Nanobody variants against a bacterial YtkA-like domain-containing protein

The nanobody covered a patch of loops on a bacterial YtkA-like domain-containing protein, where two exposed phenylalanines lay among mostly polar residues. All structures here were computed, and every binding verdict came from assessing those models rather than from measurement.

Target sequence: MQVSKHISIIWTFLFLISCNENNTLSPQFEPEITNNTDSFEFQATGVNNVTQTLTYTWENTGTQANINQASIITSGSATLKIEDTNGEVVYQKDLKENGNFSSVFGFSGDWKITVTLSKMSGDINFRVEKSTP

Starting nanobody: QVQLVESGGGLVQAGGSLRLSCVVSGSISSDYILGWYRQAPGKQRELVAAITSDGDTNYVDSVKGRFTISKDNAKKTVYLQMNSLKPEDTADYFCNLRQKNYKSESVWGQGTQVTVSS

Residues are numbered sequentially along each chain, not by an antibody scheme. Target residues are labelled as such, and all others belong to the binder. Each variant was built on and compared with the reference, the best design up to that point.

Variant 1. The swaps were p.Arg98Ser and p.Asn101Met, in CDR3. Arg98 had hydrogen-bonded to the backbone of target Phe105 and rested against target Phe107, while the Asn101 backbone bonded to target Asn86. The predicted outcome for target engagement was a loss. Ser98 still touched target Phe107 but lacked the hydrogen bond, probably being too short to reach, and Met101 made no lasting contact. Either loss could have mattered.

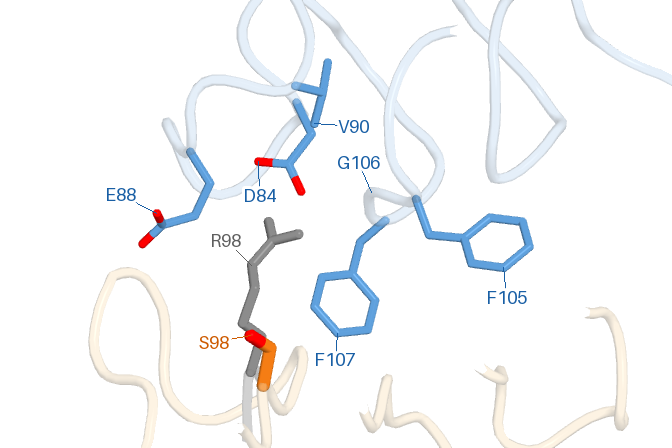
The p.Arg98Ser site with target Phe105 and Phe107, showing the old side chain in gray, the new one in orange and target residues in blue. Only one of the repeated predictions is pictured each time, with dashes for its possible hydrogen bonds; some don't hold up in repeat predictions, and the text doesn't count them.

Variant 2. This paired p.Asp31Tyr in CDR1 with p.Arg98Met. Both old residues had leaned on target Phe107, and Arg98 also bonded to the target backbone. Upon these swaps, the complex was predicted to form far less readily. No reliable binding arrangement emerged. Methionine cannot donate arginine's hydrogen bond, and tyrosine may have been too bulky at 31.

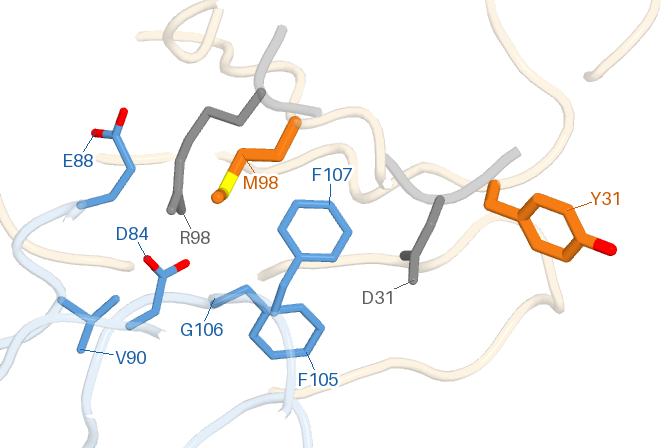
The p.Arg98Met and p.Asp31Tyr sites with target Phe105 and Phe107.

Variant 3. Here p.Asp56Glu in CDR2 came with p.Tyr102Lys in CDR3. Asp56 had lain against target Pro133, and Tyr102 only grazed target Asn86. The computed binding verdict was neutral, so the reference stayed. Glu56 brushed target Thr63, Phe105 and Pro133, and Lys102 grazed target Asn86. Both positions appeared peripheral.

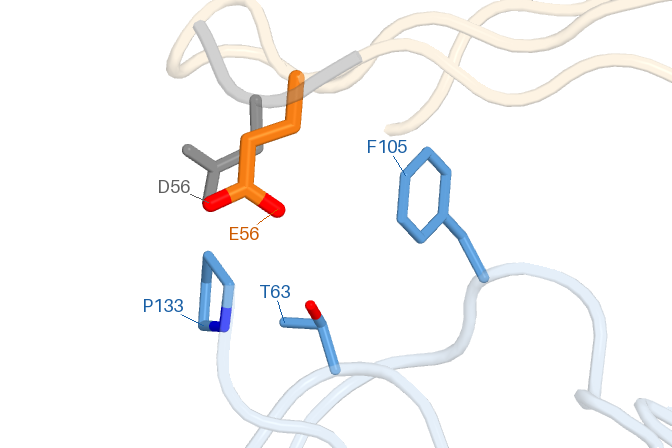
The p.Asp56Glu site with target Thr63, Phe105 and Pro133.

Variant 4. The swaps were p.Ala50Lys and p.Tyr102Val. Ala50, in CDR2, had sat against target Phe105, while Tyr102 made marginal contact with target Asn86. Together they were predicted to weaken the interaction greatly. The model could not place the nanobody with confidence. A long, charged lysine plausibly crowded the phenyl ring, although the valine could have contributed.

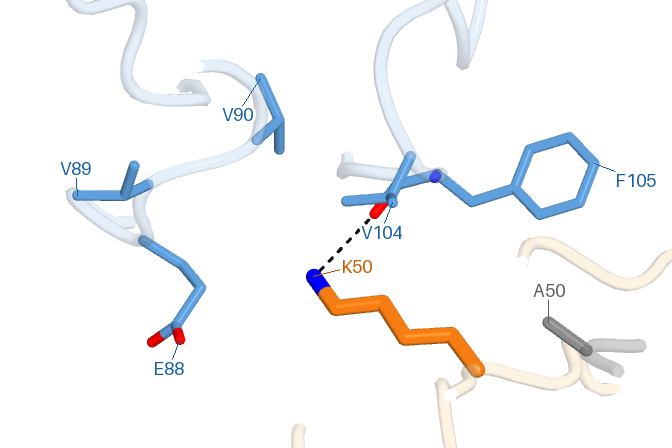
The p.Ala50Lys site with target Glu88, Val104 and Phe105.

Variant 5. This combined p.Arg98Trp with p.Gln99Ser. Arg98 had engaged target Phe105 and Phe107, and the Gln99 backbone bonded to target Asn86. Set against the reference, the variant was a much weaker predicted binder. Its position on the target was uncertain. Serine could in principle keep a backbone bond, so suspicion fell on the rigid tryptophan replacing a flexible, charged donor.

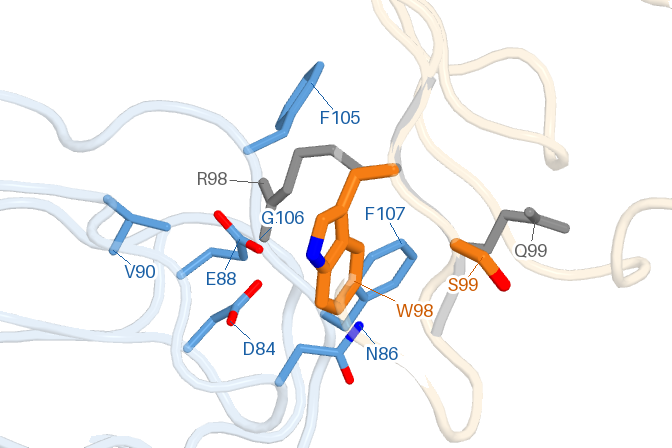
The p.Arg98Trp and p.Gln99Ser swaps overlaid on the reference pose, with target Asn86, Phe105 and Phe107.

Variant 6. The swaps were p.Thr52Tyr in CDR2 and p.Arg98Asp. Thr52 had touched target Phe105, whose backbone accepted the Arg98 hydrogen bond. This variant was expected to bind far less tightly than the reference. No dependable pose was found. Aspartate put a negative charge near target Asp84 and Glu88, a likely repulsion that obscured any effect of the tyrosine.

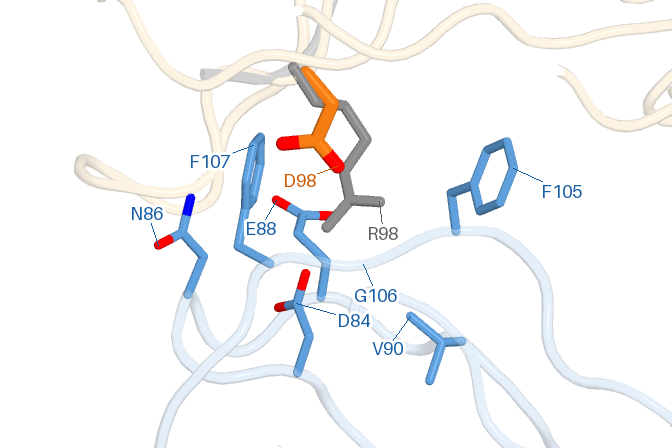
The p.Arg98Asp swap overlaid on the reference pose, with target Asp84, Glu88 and Phe105.

Variant 7. Both p.Asp56Thr and p.Asn58Arg lay in CDR2, where Asp56 had met target Pro133 and Asn58 met target Phe105. The modelled outcome for engagement was a large loss. The nanobody had no well-defined placement. A charged arginine may have suited the nonpolar target Val104 and Phe105 poorly, but the swaps were not tested apart.

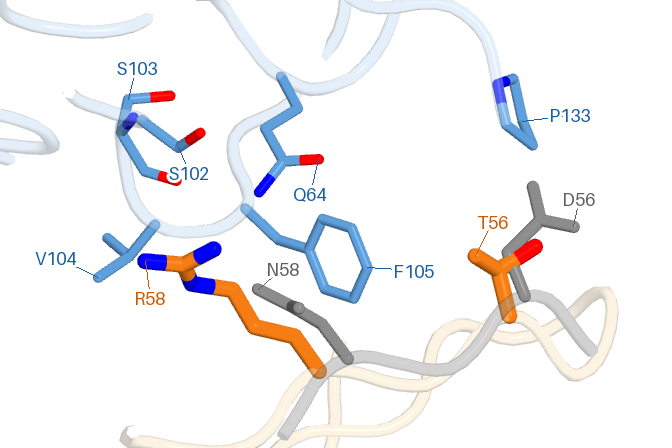
The p.Asn58Arg and p.Asp56Thr sites with target Val104, Phe105 and Pro133.

Variant 8. This paired p.Asp31Glu with p.Asn58Leu. Asp31 had rested on target Phe107 and Asn58 on target Phe105. With these swaps, the complex was predicted to form more readily, and this became the reference. Leu58 packed against both target Val104 and Phe105, whereas Glu31 only skimmed target Phe107 and Ser108. Replacing a polar amide with a similarly sized hydrocarbon probably suited this nonpolar spot, though neither swap was isolated.

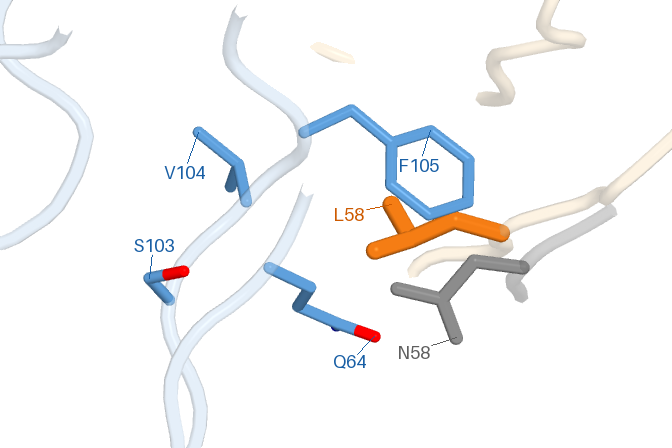
The p.Asn58Leu site with target Val104 and Phe105.

Variant 9. The swaps were p.Glu31Phe and p.Tyr32Gln, in CDR1. Both old residues had lightly touched target Phe107, and Glu31 also brushed target Ser108. The predicted verdict on binding was strongly unfavorable. No trustworthy complex was obtained, which such faint contacts did not explain. A changed loop shape was one possibility.

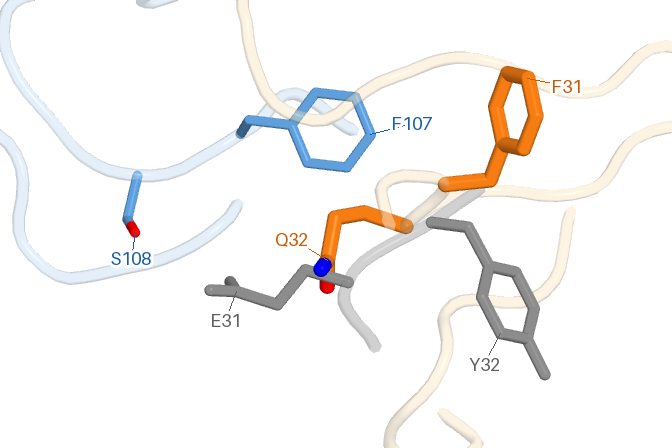
The p.Glu31Phe and p.Tyr32Gln swaps overlaid on the reference pose, with target Phe107 and Ser108.

Variant 10. Here p.Lys100Arg came with p.Asn101Arg. Lys100 had lain along target Phe107 and hydrogen-bonded to target Ser108, including its backbone. Asn101 only grazed target Asn86 in this reference. The pair left the predicted interaction essentially unchanged and was not kept. Arg100 reproduced the lysine's contacts, Arg101 found no steady partner, and Asp56 settled against target Pro133. Either long, basic side chain seemed to serve at 100.

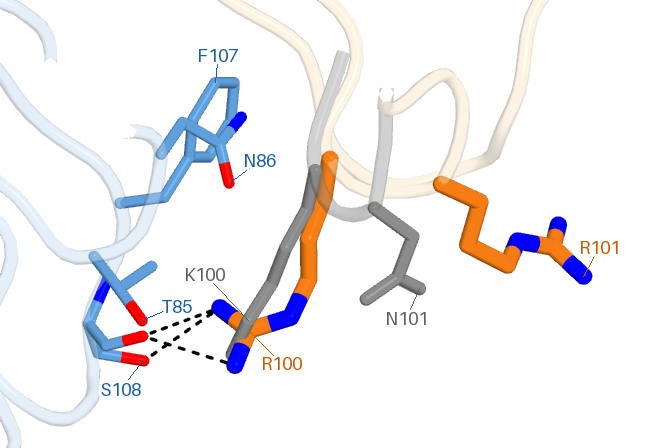
The p.Lys100Arg and p.Asn101Arg sites with target Asn86, Phe107 and Ser108.

Variant 11. The swaps were p.Leu58Tyr and p.Tyr102Lys. Leu58 had covered target Val104 and Phe105, and Tyr102 skimmed target Asn86. Relative to the reference, this was a weaker predicted binder. The new residues touched the same partners, so the contacts did not explain the drop. Since Lys102 had been tolerated in variant 3, a poorer fit of the larger tyrosine at 58 was the likelier cause.

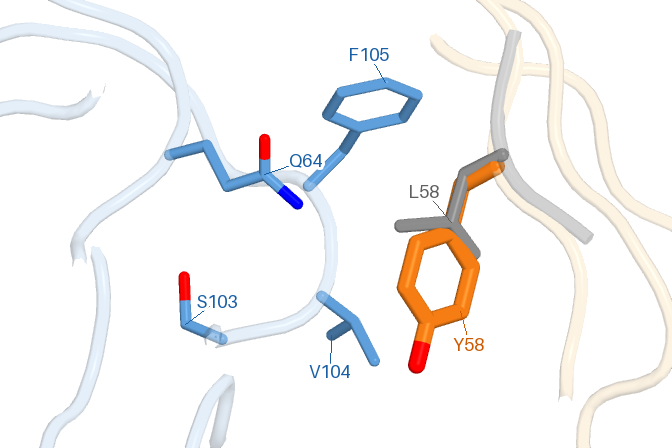
The p.Leu58Tyr site with target Val104 and Phe105.

Variant 12. This combined p.Asp56Glu with p.Lys100Asp. Asp56 had brushed target Phe105 and Pro133, while Lys100 engaged target Phe107 and Ser108. The variant was expected to bind much less tightly than the reference. Glu56 rested on target Pro133. Asp100 still touched target Phe107 but bonded to target Asn86 instead of Ser108, and the Gln99 backbone lost its bond to target Asn86. Glu56 had been tolerated earlier, which implicated the short, acidic aspartate, unable to donate a hydrogen bond to a backbone carbonyl.

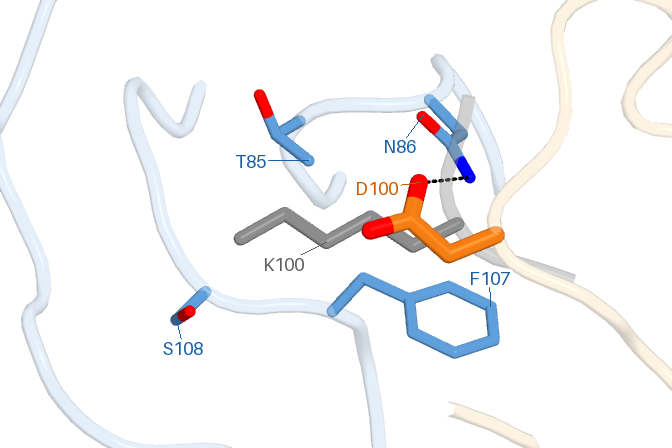
The p.Lys100Asp site with target Asn86, Phe107 and Ser108.

Variant 13. The swaps were p.Arg98Ile and p.Tyr102Phe. In this reference, Arg98 had formed a salt bridge with target Asp84, packed against target Glu88 and Phe107, and bonded to the target Phe105 backbone. Tyr102 just reached target Asn86. The computed outcome for engagement was a severe loss. The binding mode was unresolved. Losing arginine's charge and hydrogen bonding probably mattered more than losing a peripheral hydroxyl.

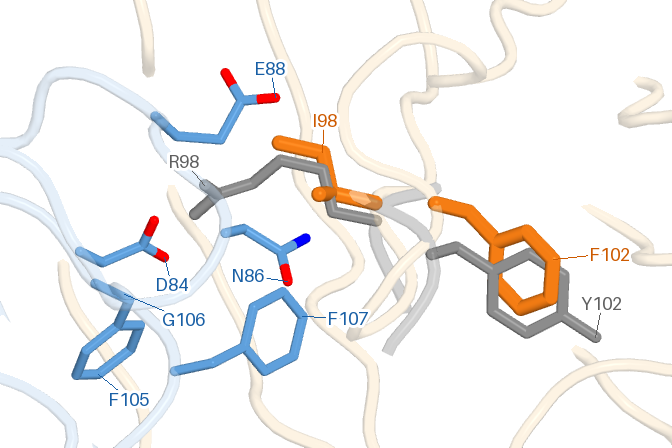
The p.Arg98Ile and p.Tyr102Phe sites with target Asp84, Asn86, Glu88 and Phe105.

Variant 14. Here p.Arg98Ile came with p.Lys100Thr. The old residues had both flanked target Phe107, with Arg98 bonding to target Asp84 and Phe105, and Lys100 to target Ser108. After these swaps, the complex was predicted to form much less readily. No convincing pose remained. The short, branched replacements presumably could not reach those polar partners.

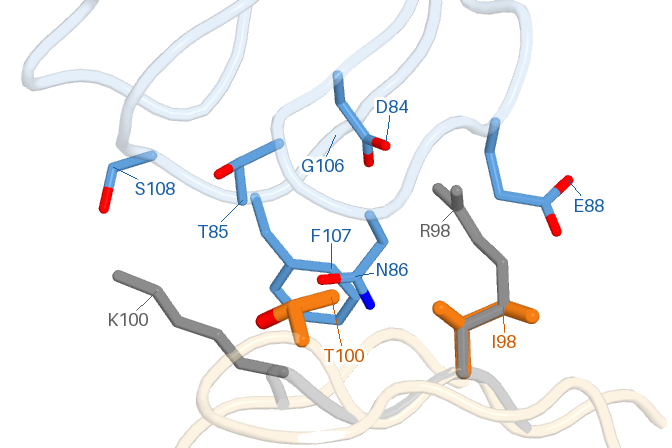
The p.Arg98Ile and p.Lys100Thr swaps overlaid on the reference pose, with target Asp84, Phe107 and Ser108.

Variant 15. This paired p.Ala50Ser with p.Ser104Gly in CDR3. Ala50 had sat against target Phe105, and binder Ser104 grazed target Asn86 and Glu88. The modelled binding verdict was favorable, making this the new reference. Ser50 touched target Phe105 only lightly, while Gly104 gained a backbone-to-backbone hydrogen bond with target Asn86. Glycine's flexibility may have let the loop approach more closely, though the credit belonged to the pair.

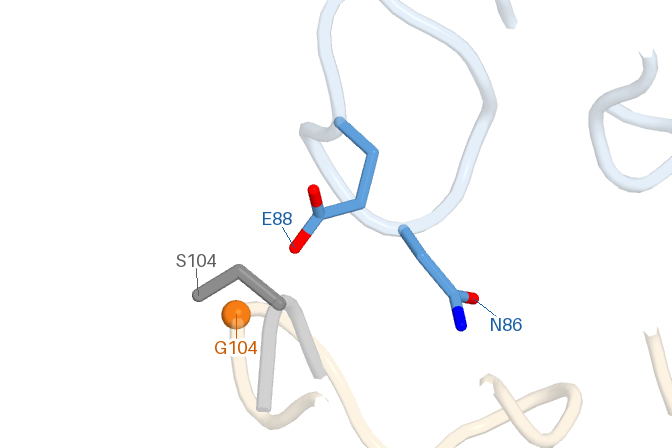
The p.Ser104Gly site with target Asn86 and Glu88.

Variant 16. The swaps were p.Ser50Tyr and p.Arg98Asp. Ser50 had skimmed target Phe105, while Arg98 held its salt bridge to target Asp84 and its contacts with target Glu88, Phe105 and Phe107. The pair was predicted to weaken the interaction sharply. The complex could not be modelled reliably. Charge reversal beside acidic residues and crowding at 50 were both plausible causes.

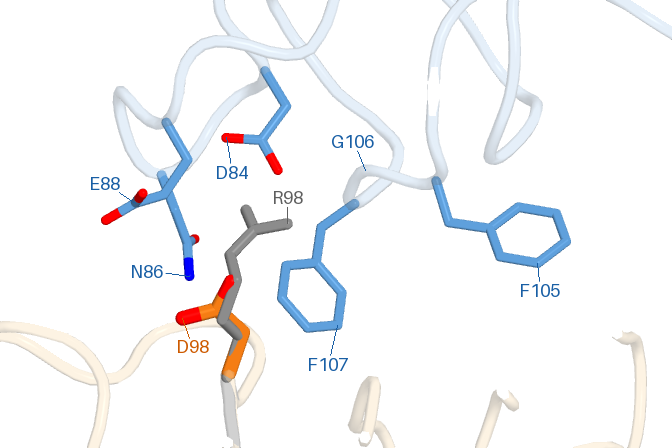
The p.Arg98Asp swap overlaid on the reference pose, with target Asp84, Glu88 and Phe107.

Variant 17. This combined p.Thr52Ile with p.Asn101Gly. Thr52 had touched target Phe105, and the Asn101 backbone bonded to target Asn86 in this reference. The variant was a stronger predicted binder and replaced the reference. Ile52 packed against target Thr63 as well as Phe105, and Gly101 kept the backbone bond. Isoleucine retains threonine's branching with more nonpolar surface, which probably helped, although glycine may also have eased the loop.

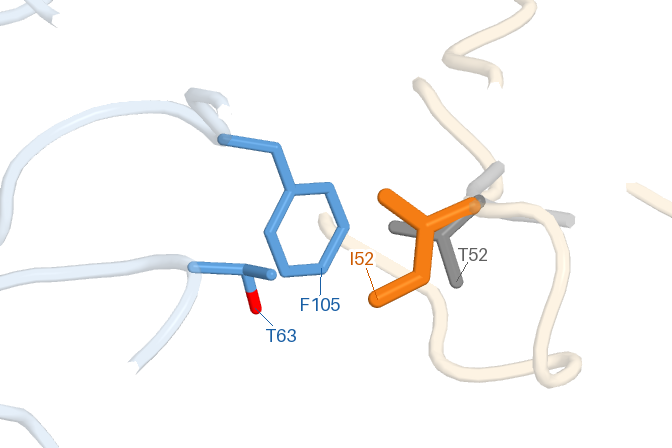
The p.Thr52Ile site with target Thr63 and Phe105.

Variant 18. The swaps were p.Leu58Asn and p.Gln99Leu. Leu58 had covered target Val104 and Phe105, and the Gln99 backbone bonded to target Asn86. This variant was expected to bind less tightly than the reference. Leu99 preserved the backbone bond, but Asn58 reached only target Phe105. The lost valine contact was the likelier reason, consistent with variant 8.

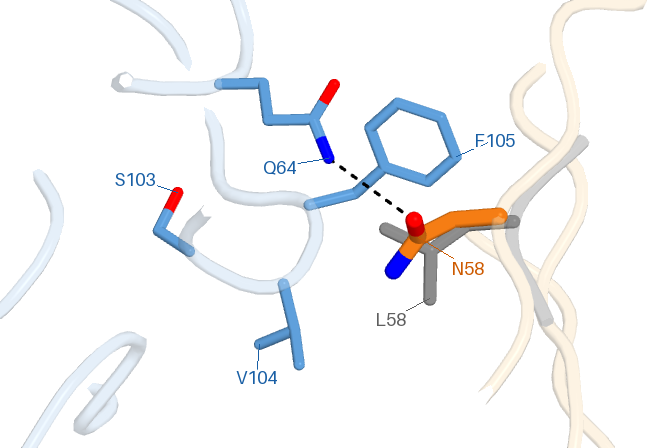
The p.Leu58Asn site with target Val104 and Phe105.

The best design overall was variant 17, carrying p.Asp31Glu, p.Ala50Ser, p.Thr52Ile, p.Asn58Leu, p.Asn101Gly and p.Ser104Gly. Its interface was modelled with confidence, and its predicted binding was far better than that of the start.

Final nanobody: QVQLVESGGGLVQAGGSLRLSCVVSGSISSEYILGWYRQAPGKQRELVASIISDGDTLYVDSVKGRFTISKDNAKKTVYLQMNSLKPEDTADYFCNLRQKGYKGESVWGQGTQVTVSS

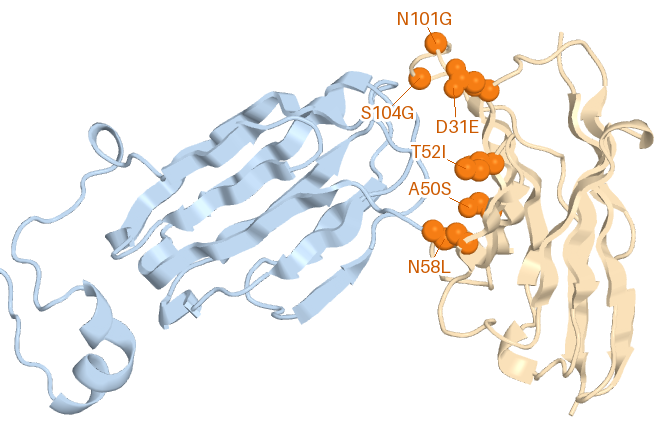
The whole final complex, with the target in pale blue, the binder in pale orange and side chains that differ from the start as orange spheres.

The predictions favored aliphatic cover for the target's nonpolar patch. Ile52 met target Thr63 and Phe105, and Leu58 met target Val104 and Phe105. Ile33 spanned target Phe105 to Phe107 and framework Leu47 touched target Val104, though neither was varied.

They also favored long, basic side chains around target Phe107: arginine at 98, bonding to the target Phe105 backbone near the acidic target Asp84 and Glu88, and lysine or arginine at 100, reaching target Ser108. Target Asn86 was held by the CDR3 backbone at 99 and 101 and touched by Lys103, and glycines at 101 and 104 accompanied gains.

The models argued against replacing Arg98, putting an acid at 100, large residues at 50, aromatics at 31, and arginine or tyrosine at 58. Because swaps always came in pairs, these preferences remained inferences, best supported for Arg98, where every variant that replaced it was predicted to bind less well.